# Recognition of a uroporphyrinogen decarboxylase domain by a helical minibinder

A glutamine on one of the target's helices is the meeting point of this binding site, approached by a loop and two helices of the binder. Methionines and acidic residues lie close by, and a loop carrying serine, threonine and leucine side chains borders them. The target is a uroporphyrinogen decarboxylase (URO-D) domain-containing protein from Eubacteriales, and its partner is an 84-residue minibinder.

Target sequence: MNSYERVERVLNGDIPDRVPTFELMIDPKVIRGIVGSGNYMDLCDELDIDIAMSQTPSKMYREELVDEQKKIIRNEWGILRQYNDEIVPHPLHGPIETLEDAMAYQAPDPLEDFRFDYLRELVRRFKGKRFIGFHLHDGFNYSYYLTSMQDMMMDLIEEPELVHRLVDISIEHNMKLAEKALDIGADFILSGDDYGSKTSLLVSKEHFDEFFLPGLNKICQMVQDRGAYMLKHCCGNINPLIGDLAGFGIRGLHPLDEKSGINQIEVKSKYPSLTIMGGVDCDAPLTDYTEEQMEEYVKGVLQTHAPGGRYICATSNSVHSSAKPENFAAMQRAVHKYGRYLPNGELDWA

Starting binder sequence: SERRKKVTPEELQEILSQFKYEELSPEVKEVFREYGVDGDPNDFDFSSKSPYDLDMLVGSLLRMAISSGQEKLASLLFEALYSQ

The two are predicted to dock like this:
């Protein structure tokens, strides 16, 4: 069974030969620490990573330096962002203040070839061998990236037409990205918008129902109508939304982090259509453990989450620059060693 | 209608100076903890927050002040967003 077949079986609720592996993003320093080329696709072959994903495309040449000391740029959307030690720069303030601004706003062209160059490379190398994804957004993040969080909280109450228009701008853009990614050969689309804090949703369930969930569902339906898979990454305590996400036909949720008050075992039991993607803490095990401690830790993670299938092993976020490359490699080896299934869905060693 | 501005660290500290810690709702206190403000927020220097973290914090405070019935806090945050 190859990686493509393995992932497809899991997402359809079938028992594969072993637990598949996935990562949202892997820091280049960790890649270089494992493969001398520093090439992500070489890493996938070296560690036999089952899922390979193209990131949300950005054109760095179109970033305008606004403040060199503070590392502030303006991107192609007109959004001010600030670089720091993290891979992705923080959004500060967007260009839209009023409904009139939003009605006149022109988003960047989603169909420019540069946005898909890396996906084409993944397809050329891995189509039919590994499961290939395209990472994009839905309507939530850009509703406040194009404005601010303070503005969005007021607009939800006082300017609901503005919020609807902001969501539409993002959904229209990302729908076109998704359609072209599927035409090129992506097996799945993953939306990476974050809906929650550690304790609750960032806005009310009622506001999600009115403003943000309908547009996400439109993307989910298009992806499924194409015979492809929709997956969702979403940080935070999203317990109130899991039923909606499952009802949209989303096949996998990442990370469902227990630090955010989510019980993965209960979610897996309550929502039989969902595959659980996560289980490995992205911090201490990768930074502080020995390889032997990592092996024993992953063994426990698999014992907890793998029985019955519908599980993909992943870190709870991204593999950060502080992670020990040898610990990430040990994690992958442990999944391959201890993640093998019997036909009945039990692990072959437990 | 007038365009909004963002609440500054100084404005937030001035608003919070009008409250004793025990007057804040549990929901509002939890927002502070999530953003690394432990204990009484009047003892915290909000100018130490990045503009991004401050935006997220003030947005979350406004939401929670409204939903938890902290009407005075909500009104003061609202006024600061619309003041010149």
């Amino acid at each position: 069974m190859n990686s493509y077949e393995r992932v497809e079986r899991v997402l359809n609720g079938d028992i594969p030969d072993r637990v598949p592996t996935f990562e949202l993003m892997i820091d280049p320093k960790v890649i270089r620490g494992i493969v001398g080329s520093g090439n992500y696709m070489d890493l996938c072959d070296e560690l036999d990573i089952d899922i390979a994903m193209s990131q949300t495309p950005s054109k760095m040449y179109r970033e305008e330096l606004v403040d060199e000391q503070k590392k502030i740029i303006r991107n192609e959307w007109g959004i001010l962002r600030q670089y720091n030690d993290e891979i992705v720069p923080h959004p500060l303030h967007g260009p839209i203040e009023t409904l009139e601004d939003a009605m006149a706003y022109q988003a960047p062209d989603p169909l420019e070839d540069f946005r898909f160059d890396y996906l084409r490379e993944l397809v050329r190398r891995f189509k039919g061998k590994r499961f290939i994804g395209f990472h994009l957004h839905d309507g939530f993040n850009y509703s406040y990236y194009l404005t601010s969080m303070q503005d969005m909280m007021m607009d939800l109450i006082e300017e609901p037409e503005l919020v609807h228009r902001l969501v539409d701008i993002s959904i229209e853009h990302n729908m076109k990205l998704a359609e072209k990614a599927l035409d090129i050969g992506a097996d799945f689309i993953l939306s990476g918008d974050d809906y929650g804090s550690k304790t609750s949703l960032l806005v009310s369930k009622e506001h999600f129902d009115e403003f943000f969930l309908p547009g996400l569902n439109k993307i989910c339906q298009m992806v499924q109508d194409r015979g492809a898979y929709m997956l969702k990454h979403c940080c935070g305590n999203i317990n109130p939304l899991i039923g909606d996400l499952a009802g949209f036909g989303i096949r996998g949720l990442h990370p469902l982090d227990e630090k955010s008050g989510i019980n993965q075992i209960e979610v897996k039991s309550k929502y039989p259509s969902l595959t659980i993607m996560g289980g490995v803490d992205c911090d201490a095990p990768l930074t502080d453990y020995t390889e032997e401690q990592m092996e024993e830790y992953v063994k426990g993670v698999l014992q907890t989450h793998a029985p019955g299938g519908r599980y993909i092993c992943a870190t709870s976020n991204s593999v950060h620059s502080s992670a020990k490359p040898e610990n990430f490699a040990a994690m992958q080896r442990a999944v391959h060693k201890y993640g093998r299934y019997l036909p009945n869905g039990e692990l072959d060693w437990a | 209608s007038e365009r909004r501005k963002k609440v500054t660290p100084e404005e937030l500290q001035e608003i919070l100076s009008q409250f004793k810690y025990e007057e804040l709702s549990p929901e509002v206190k939890e927002v502070f903890r999530e953003y690394g403000v432990d204990g009484d927020p009047n003892d915290f220097d909000f100018s130490s927050k990045s503009p991004y973290d401050l935006d997220m914090l003030v947005g979350s405070l406004l939401r929670m002040a409204i939903s938890s019935g902290q009407e005075k806090l909500a009104s003061l945050l609202f006024e600061a967003l619309y003041s010149q």

Every structure and every effect on binding described here is computed by prediction, and none is measured.

The glutamine is target Gln150. In the starting complex, the binder's third helix runs from target His90 and Pro91, past Gln150, to Leu202 and Val203. Its second helix meets target Ser197 and Thr199, while its fourth helix and N-terminal loop both reach target Met154 and Glu158. Each candidate below is made from the current lead, the best design up to that point, and is ranked against it.

## Tyr52Glu

The prediction for Tyr52Glu is that binding is sharply down. In the starting design, Tyr52 on the binder's third helix rests against target His90 and Pro91. With glutamate there, the binder can no longer be placed reliably on the target, so there are no new contacts to examine. Histidine and proline rings are good partners for an aromatic face, which a flexible, charged side chain probably cannot imitate. The starting design remains the current lead.

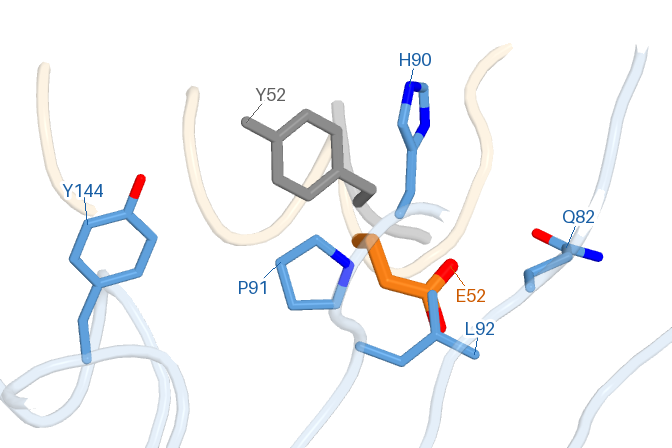
Tyr52Glu is overlaid on the earlier design's pose, with the old side chain in gray, the new one in orange, and target residues including His90, Pro91 and Leu92 in blue. Only one of the repeated predictions is pictured each time, with dashes for its possible hydrogen bonds; only those that persist from model to model count as bonds in the text.

## Arg63Met

On this prediction, Arg63Met would make binding stronger. Arg63, farther along the binder's third helix, lies against target Met153, Leu202 and Val203 and hydrogen-bonds to the backbone of Leu201. Methionine keeps Met153 and Val203, gives up the other contacts and reaches target His207. Elsewhere, binder Lys6 comes to touch target Gln150, and binder Glu34 loses a hydrogen bond to target Thr199.

The patch is largely nonpolar, so an uncharged side chain plausibly covers it without the cost of drawing a charge out of water. Met63 is carried forward.

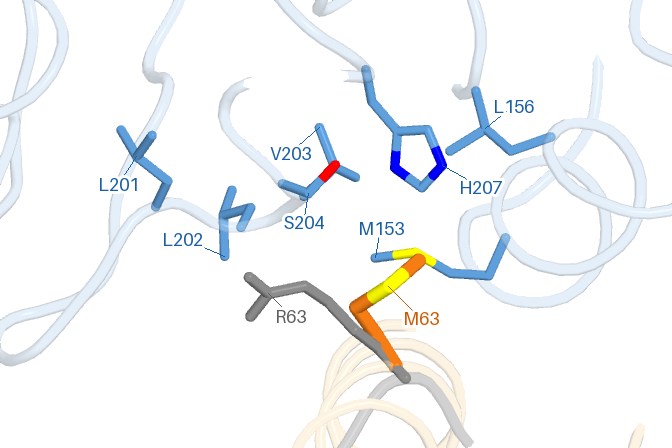
Arg63Met is shown among target Met153, Leu201, Leu202, Val203 and His207.

## Lys6Ser

Swapping in serine through Lys6Ser is expected to leave a far weaker binder. In the current lead, Lys6 of the N-terminal loop leans on target Gln150, whereas the serine candidate yields no dependable bound arrangement. Serine may be too short to brace the loop against the target, and it removes a positive charge near target Asp151. The lost contact alone hardly explains so large an effect. Lys6 stays.

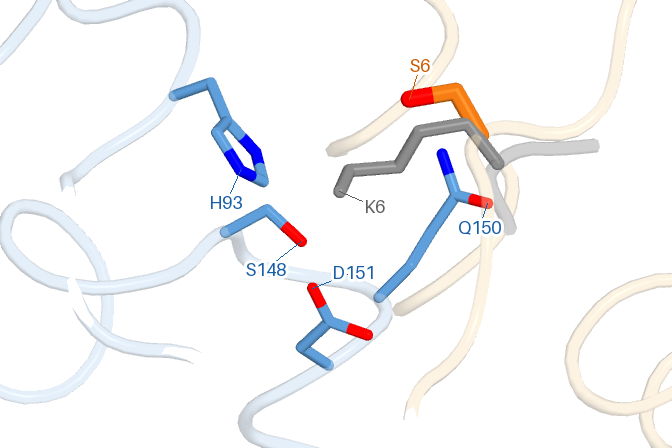
Lys6Ser is overlaid on the earlier design's pose beside target His93, Ser148, Gln150 and Asp151.

## Glu34Arg

The Glu34Arg candidate shows much poorer predicted binding. Glu34, on the binder's second helix, touches target Ser197 and Lys198 and hydrogen-bonds to the Lys198 backbone. Arginine stays against Ser197 and forms a hydrogen bond with it, but loses hold of Lys198. The likely difficulty is the reversal of charge, which puts a cation near a lysine and removes an acceptor for the target loop's donors. The change is dropped.

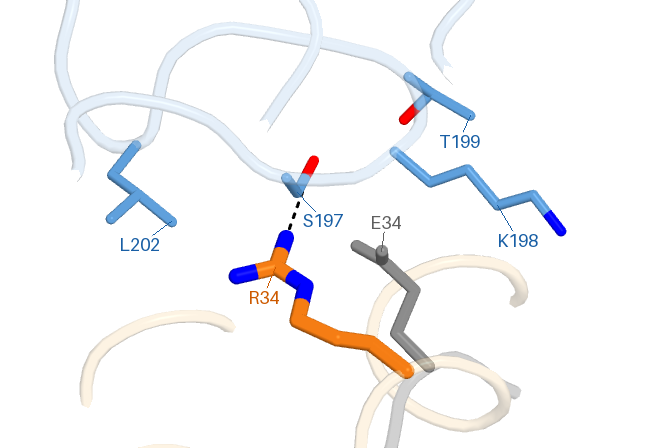
Glu34Arg is shown facing target Ser197, Lys198, Thr199 and Leu202.

## Glu34Asp

For Glu34Asp, the computed call is that binding is up. The shorter acid trades glutamate's contacts with target Lys198 for hydrogen bonds to Ser197 and Thr199, and sits closely against both. Because the charge is unchanged, the gain probably comes from geometry: with one methylene fewer, the carboxylate seems better placed to meet these hydroxyl groups. Asp34 joins Met63 in the current lead.

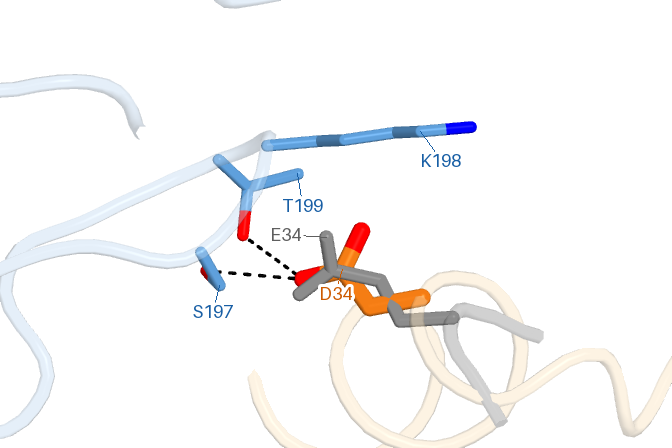
Glu34Asp is shown with target Ser197, Lys198 and Thr199.

## Tyr52Trp, Asp55Ser and Met63Asp

As modelled, Tyr52Trp, Asp55Ser and Met63Asp together would make binding far weaker. All three lie on the binder's third helix. In the current lead, Tyr52 covers target His90 and Pro91, Asp55 hydrogen-bonds to target Gln150 and the Met149 backbone, and Met63 meets target Met153, Val203 and His207.

No trustworthy complex emerges for the candidate. A bulkier ring, a lost carboxylate or a charge on a nonpolar patch could each do harm, and this comparison cannot separate them. None of the changes is kept.

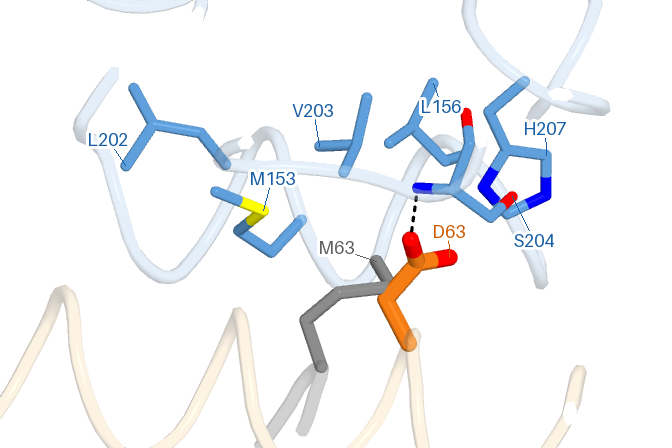
Met63Asp is shown near target Met153, Leu202, Val203 and His207.

## Tyr52Gln

Introducing Tyr52Gln is predicted to leave the design a much weaker binder. The ring that covers target His90 and Pro91 is gone, and the binder's position on the target again becomes uncertain. Glutamine is close to glutamate in shape but neutral, so negative charge cannot explain both results. Loss of the aromatic surface is the more likely common cause, and Tyr52 is retained.

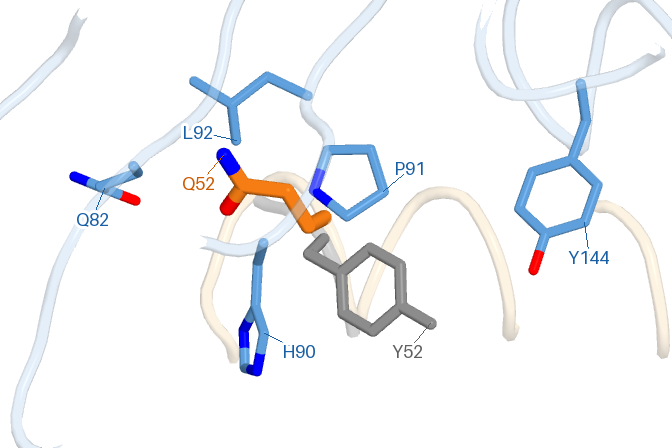
Tyr52Gln is overlaid on the earlier design's pose near target His90, Pro91, Leu92 and Tyr144.

## Asp55Thr

The Asp55Thr candidate shows far poorer computed binding. Binder Asp55 nestles against target Ser148 and Met149, forming hydrogen bonds to the backbone of Met149 and Gln150 and to the Gln150 side chain. With threonine, the prediction settles on no reliable binding mode.

These target residues begin a helix, where exposed backbone amides make a natural seat for a carboxylate. Threonine, neutral and branched, presumably cannot cap the helix in the same way. The earlier candidate containing Asp55Ser is consistent with this reading, though it carries other changes. Asp55 stays.

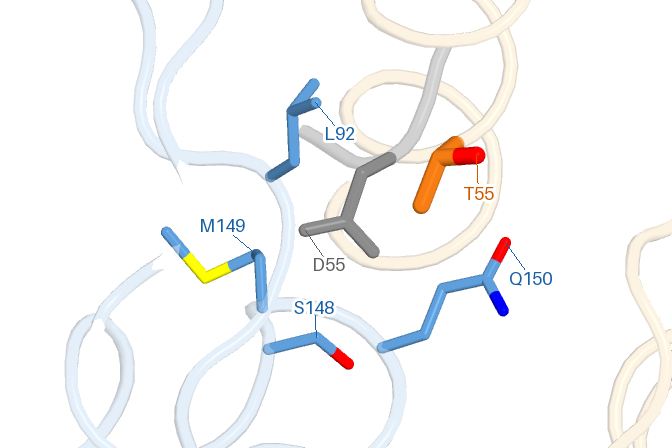
Asp55Thr is shown beside target Leu92, Ser148, Met149 and Gln150.

## Arg3Gln, Arg4Tyr and Asp34Glu

The forecast for Arg3Gln, Arg4Tyr and Asp34Glu combined is that binding is steeply down. In the binder's N-terminal loop, Arg3 forms a salt bridge with target Glu97, while glutamine finds no lasting partner. Binder Arg4 pairs with target Asp151, Asp155 and Glu158 and lies against Met154. Tyrosine still touches Asp151 and Met154 and hydrogen-bonds to Asp155, but cannot offset the charge of this acidic cluster.

Binder Glu34 shifts back toward target Lys198, losing aspartate's hydrogen bonds to Ser197 and Thr199, and binder Lys6 leaves target Gln150. Glutamate already ranks below aspartate at position 34. The lost salt bridges probably add to the cost, although neither arginine is tested alone. The current lead stands.

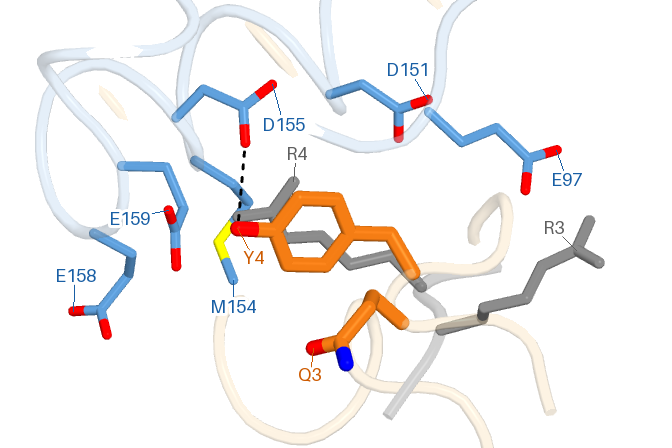
Arg4Tyr and Arg3Gln are shown with target Glu97, Asp151, Met154, Asp155 and Glu158.

## Ser60His

By this prediction, Ser60His would strengthen binding. Ser60, on the binder's third helix, only grazes target Met153 and Leu202. Histidine reaches far enough to lie against Leu202 and hydrogen-bond to target Ser200 and the Leu201 backbone. Binder Asp34 also gains a hydrogen bond to the backbone of target Thr199.

An imidazole ring offers a flat face and polar edges, which appears to suit a loop that mixes nonpolar side chains with accessible polar groups. His60 is carried forward.

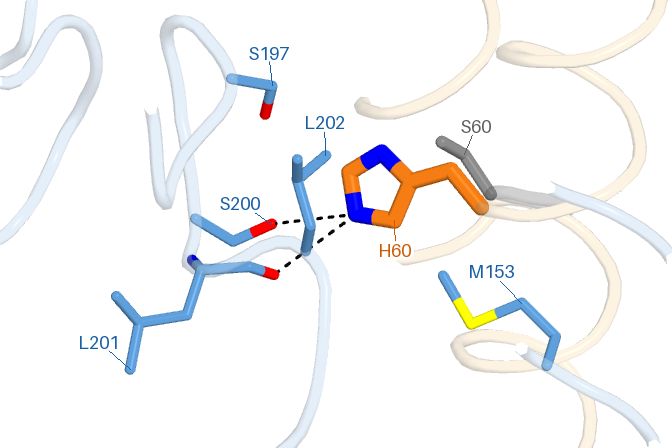
Ser60His is shown among target Met153, Ser200, Leu201 and Leu202.

## Val58Tyr

Swapping in tyrosine through Val58Tyr is expected to leave a weaker binder. Val58, on the binder's third helix, sits against target Gln150, which the larger tyrosine merely brushes. The backbone of binder Lys5 gains a hydrogen bond to Gln150, but binder Lys6 loses its contacts with Gln150 and the target Leu92 backbone. Binder Asp34 also loses its bond to the target Thr199 backbone. The ring may be too bulky to settle here without disturbing the binder's N-terminal loop, and Val58 is kept.

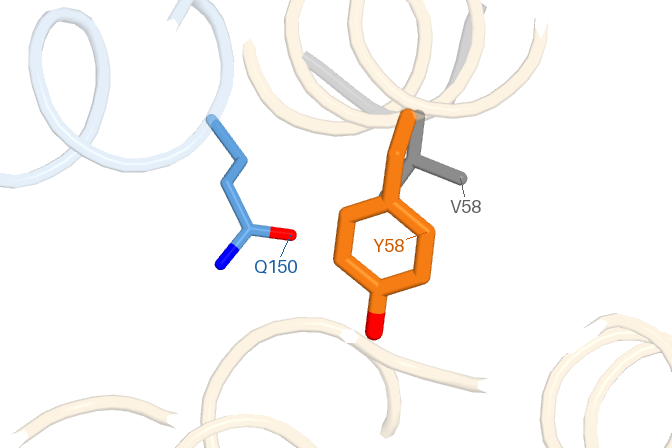
Val58Tyr is shown next to target Gln150.

## Lys6Tyr

The Lys6Tyr candidate shows much poorer modelled binding. In the current lead, Lys6 hydrogen-bonds to the backbone of target Leu92 and rests on Gln150. Tyrosine lies against target His93 and Ser148 instead. Farther away, binder Ile66 picks up target Ile157, while binder His60 loses its bond to the target Leu201 backbone.

Since both a small and a large neutral replacement fare badly, the position seems to depend on lysine's combination of flexible reach and a charged, hydrogen-bonding tip. Lys6 again stays.

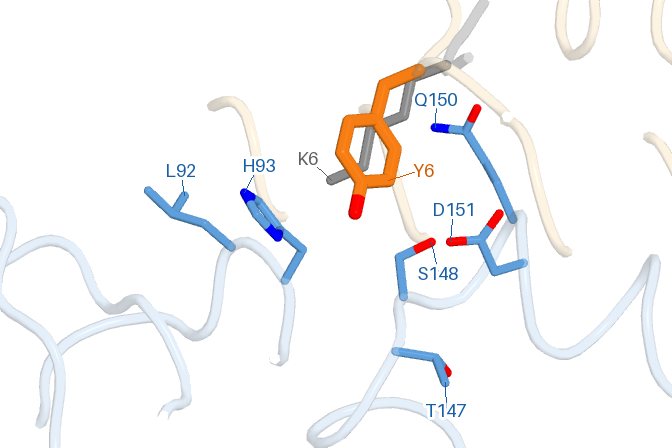
Lys6Tyr is shown with target Leu92, His93, Ser148 and Gln150.

## Met56Ile

For Met56Ile, the call is that predicted binding is essentially flat. Methionine and isoleucine at this position in the binder's third helix both contact target Tyr144 and Met149. The patch apparently accepts either shape of nonpolar side chain. With no clear gain, the current lead keeps Met56.

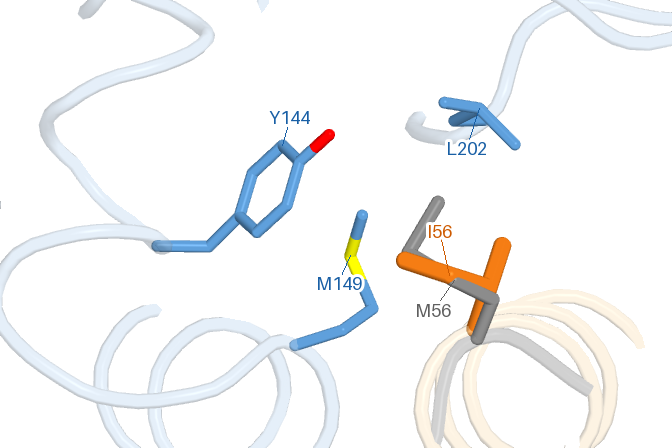
Met56Ile is shown beside target Tyr144, Met149 and Leu202.

## Glu30Asn

As computed, Glu30Asn would make binding stronger. On the binder's second helix, the old and new side chains both touch target Thr199. The only added contact is elsewhere, a hydrogen bond from binder Arg4 to the backbone of target Asp151. Removing a negative charge one turn from binder Asp34 might help, but the local contacts do not explain the gain. Asn30 enters the current lead.

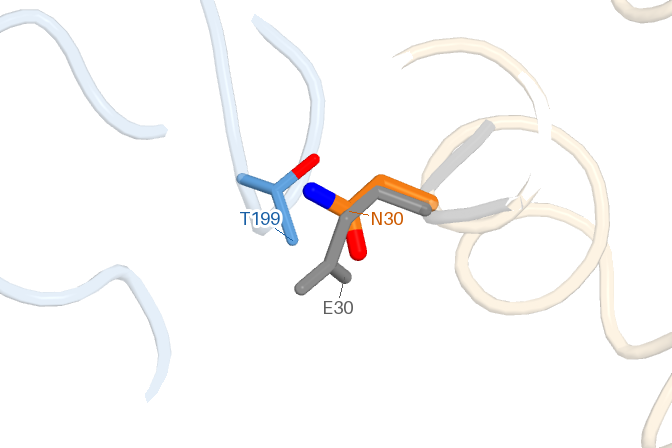
Glu30Asn is shown next to target Thr199.

## Leu77Ile

Introducing Leu77Ile is predicted to leave an about equally good binder. Position 77 lies on the binder's fourth helix, and neither side chain makes persistent contact with the target. An exchange of similar nonpolar residues outside the contact surface would be expected to matter little. Leu77 is retained.

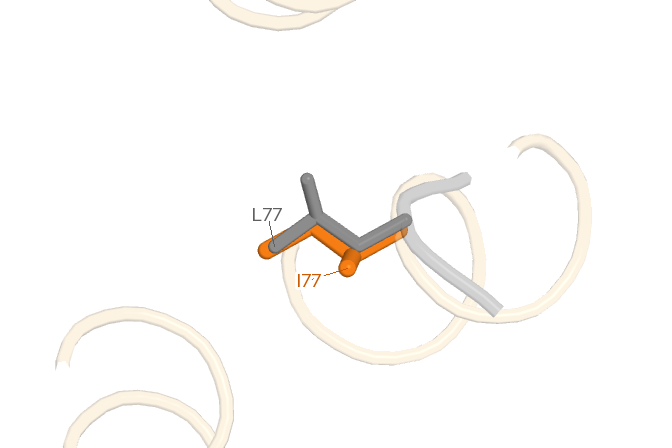
Leu77Ile is shown with no target residue near enough to be drawn.

## Arg3Lys, Ser67Glu and Phe78Ile

The candidate carrying Arg3Lys, Ser67Glu and Phe78Ile shows better predicted binding. In the binder's N-terminal loop, the salt bridge from Arg3 to target Glu97 fades to a glancing contact with lysine. On the third helix, Ser67 has no regular target partner, and glutamate just reaches target Ser204 and His207. On the fourth, Phe78 touches target Met154 and Glu158, whereas isoleucine keeps only Met154. Binder Arg4 also loses its bond to the target Asp151 backbone.

These contacts do not account for the improvement, and no single change can be credited. All three are carried forward.

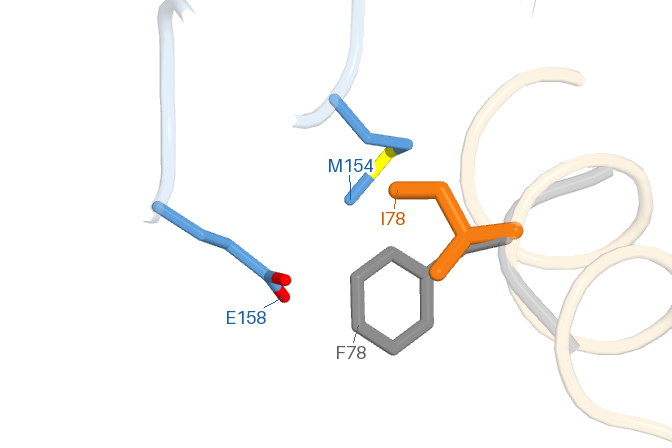
Phe78Ile is shown with target Met154 and Glu158.

## The best-ranked design

The best design overall carries Arg3Lys, Glu30Asn, Glu34Asp, Ser60His, Arg63Met, Ser67Glu and Phe78Ile. Its predicted binding is far better than that of the starting design, and its interface is modelled with confidence.

Final binder sequence: SEKRKKVTPEELQEILSQFKYEELSPEVKNVFRDYGVDGDPNDFDFSSKSPYDLDMLVGHLLMMAIESGQEKLASLLIEALYSQ

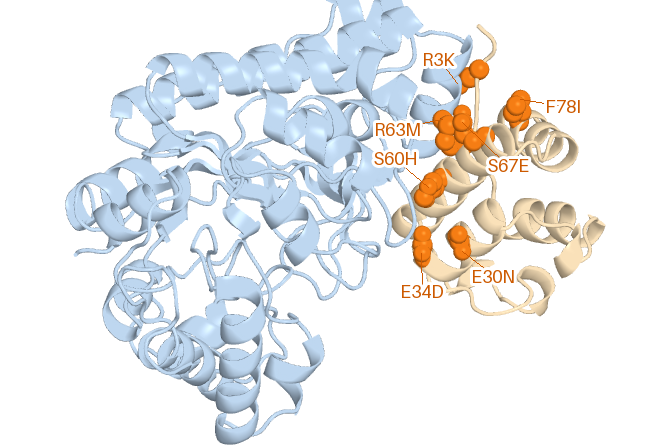
The whole final complex is shown with the target in pale blue, the binder in pale orange, and side chains that differ from the start as orange spheres.

## What this target wants from a binder

Around target Gln150, the predictions favor an aspartate at binder position 55 to meet the start of the target helix, a lysine at 6, and a compact valine at 58. They also favor a tyrosine at binder position 52 over target His90 and Pro91. Binder Arg4 complements the acidic group of target Asp151, Asp155 and Glu158, although its individual contribution is not isolated.

Along the target loop from Ser197 to Val203, the preferred binder residues are a short acid at 34, an asparagine at 30, a histidine at 60 that can both pack and hydrogen-bond, and a nonpolar methionine at 63. Either methionine or isoleucine serves at binder position 56, against target Tyr144 and Met149. In the best design, binder Leu62, Ile78 and Leu81 provide nonpolar cover for target Met154.

The predictions disfavor replacing the binder's ring at 52 with a flexible polar chain, removing the carboxylate at 55, reversing the charge at 34, exchanging Lys6 for serine or tyrosine, and putting a bulky ring at 58. They favor keeping those anchors while matching side-chain length and polarity to the neighboring target loop.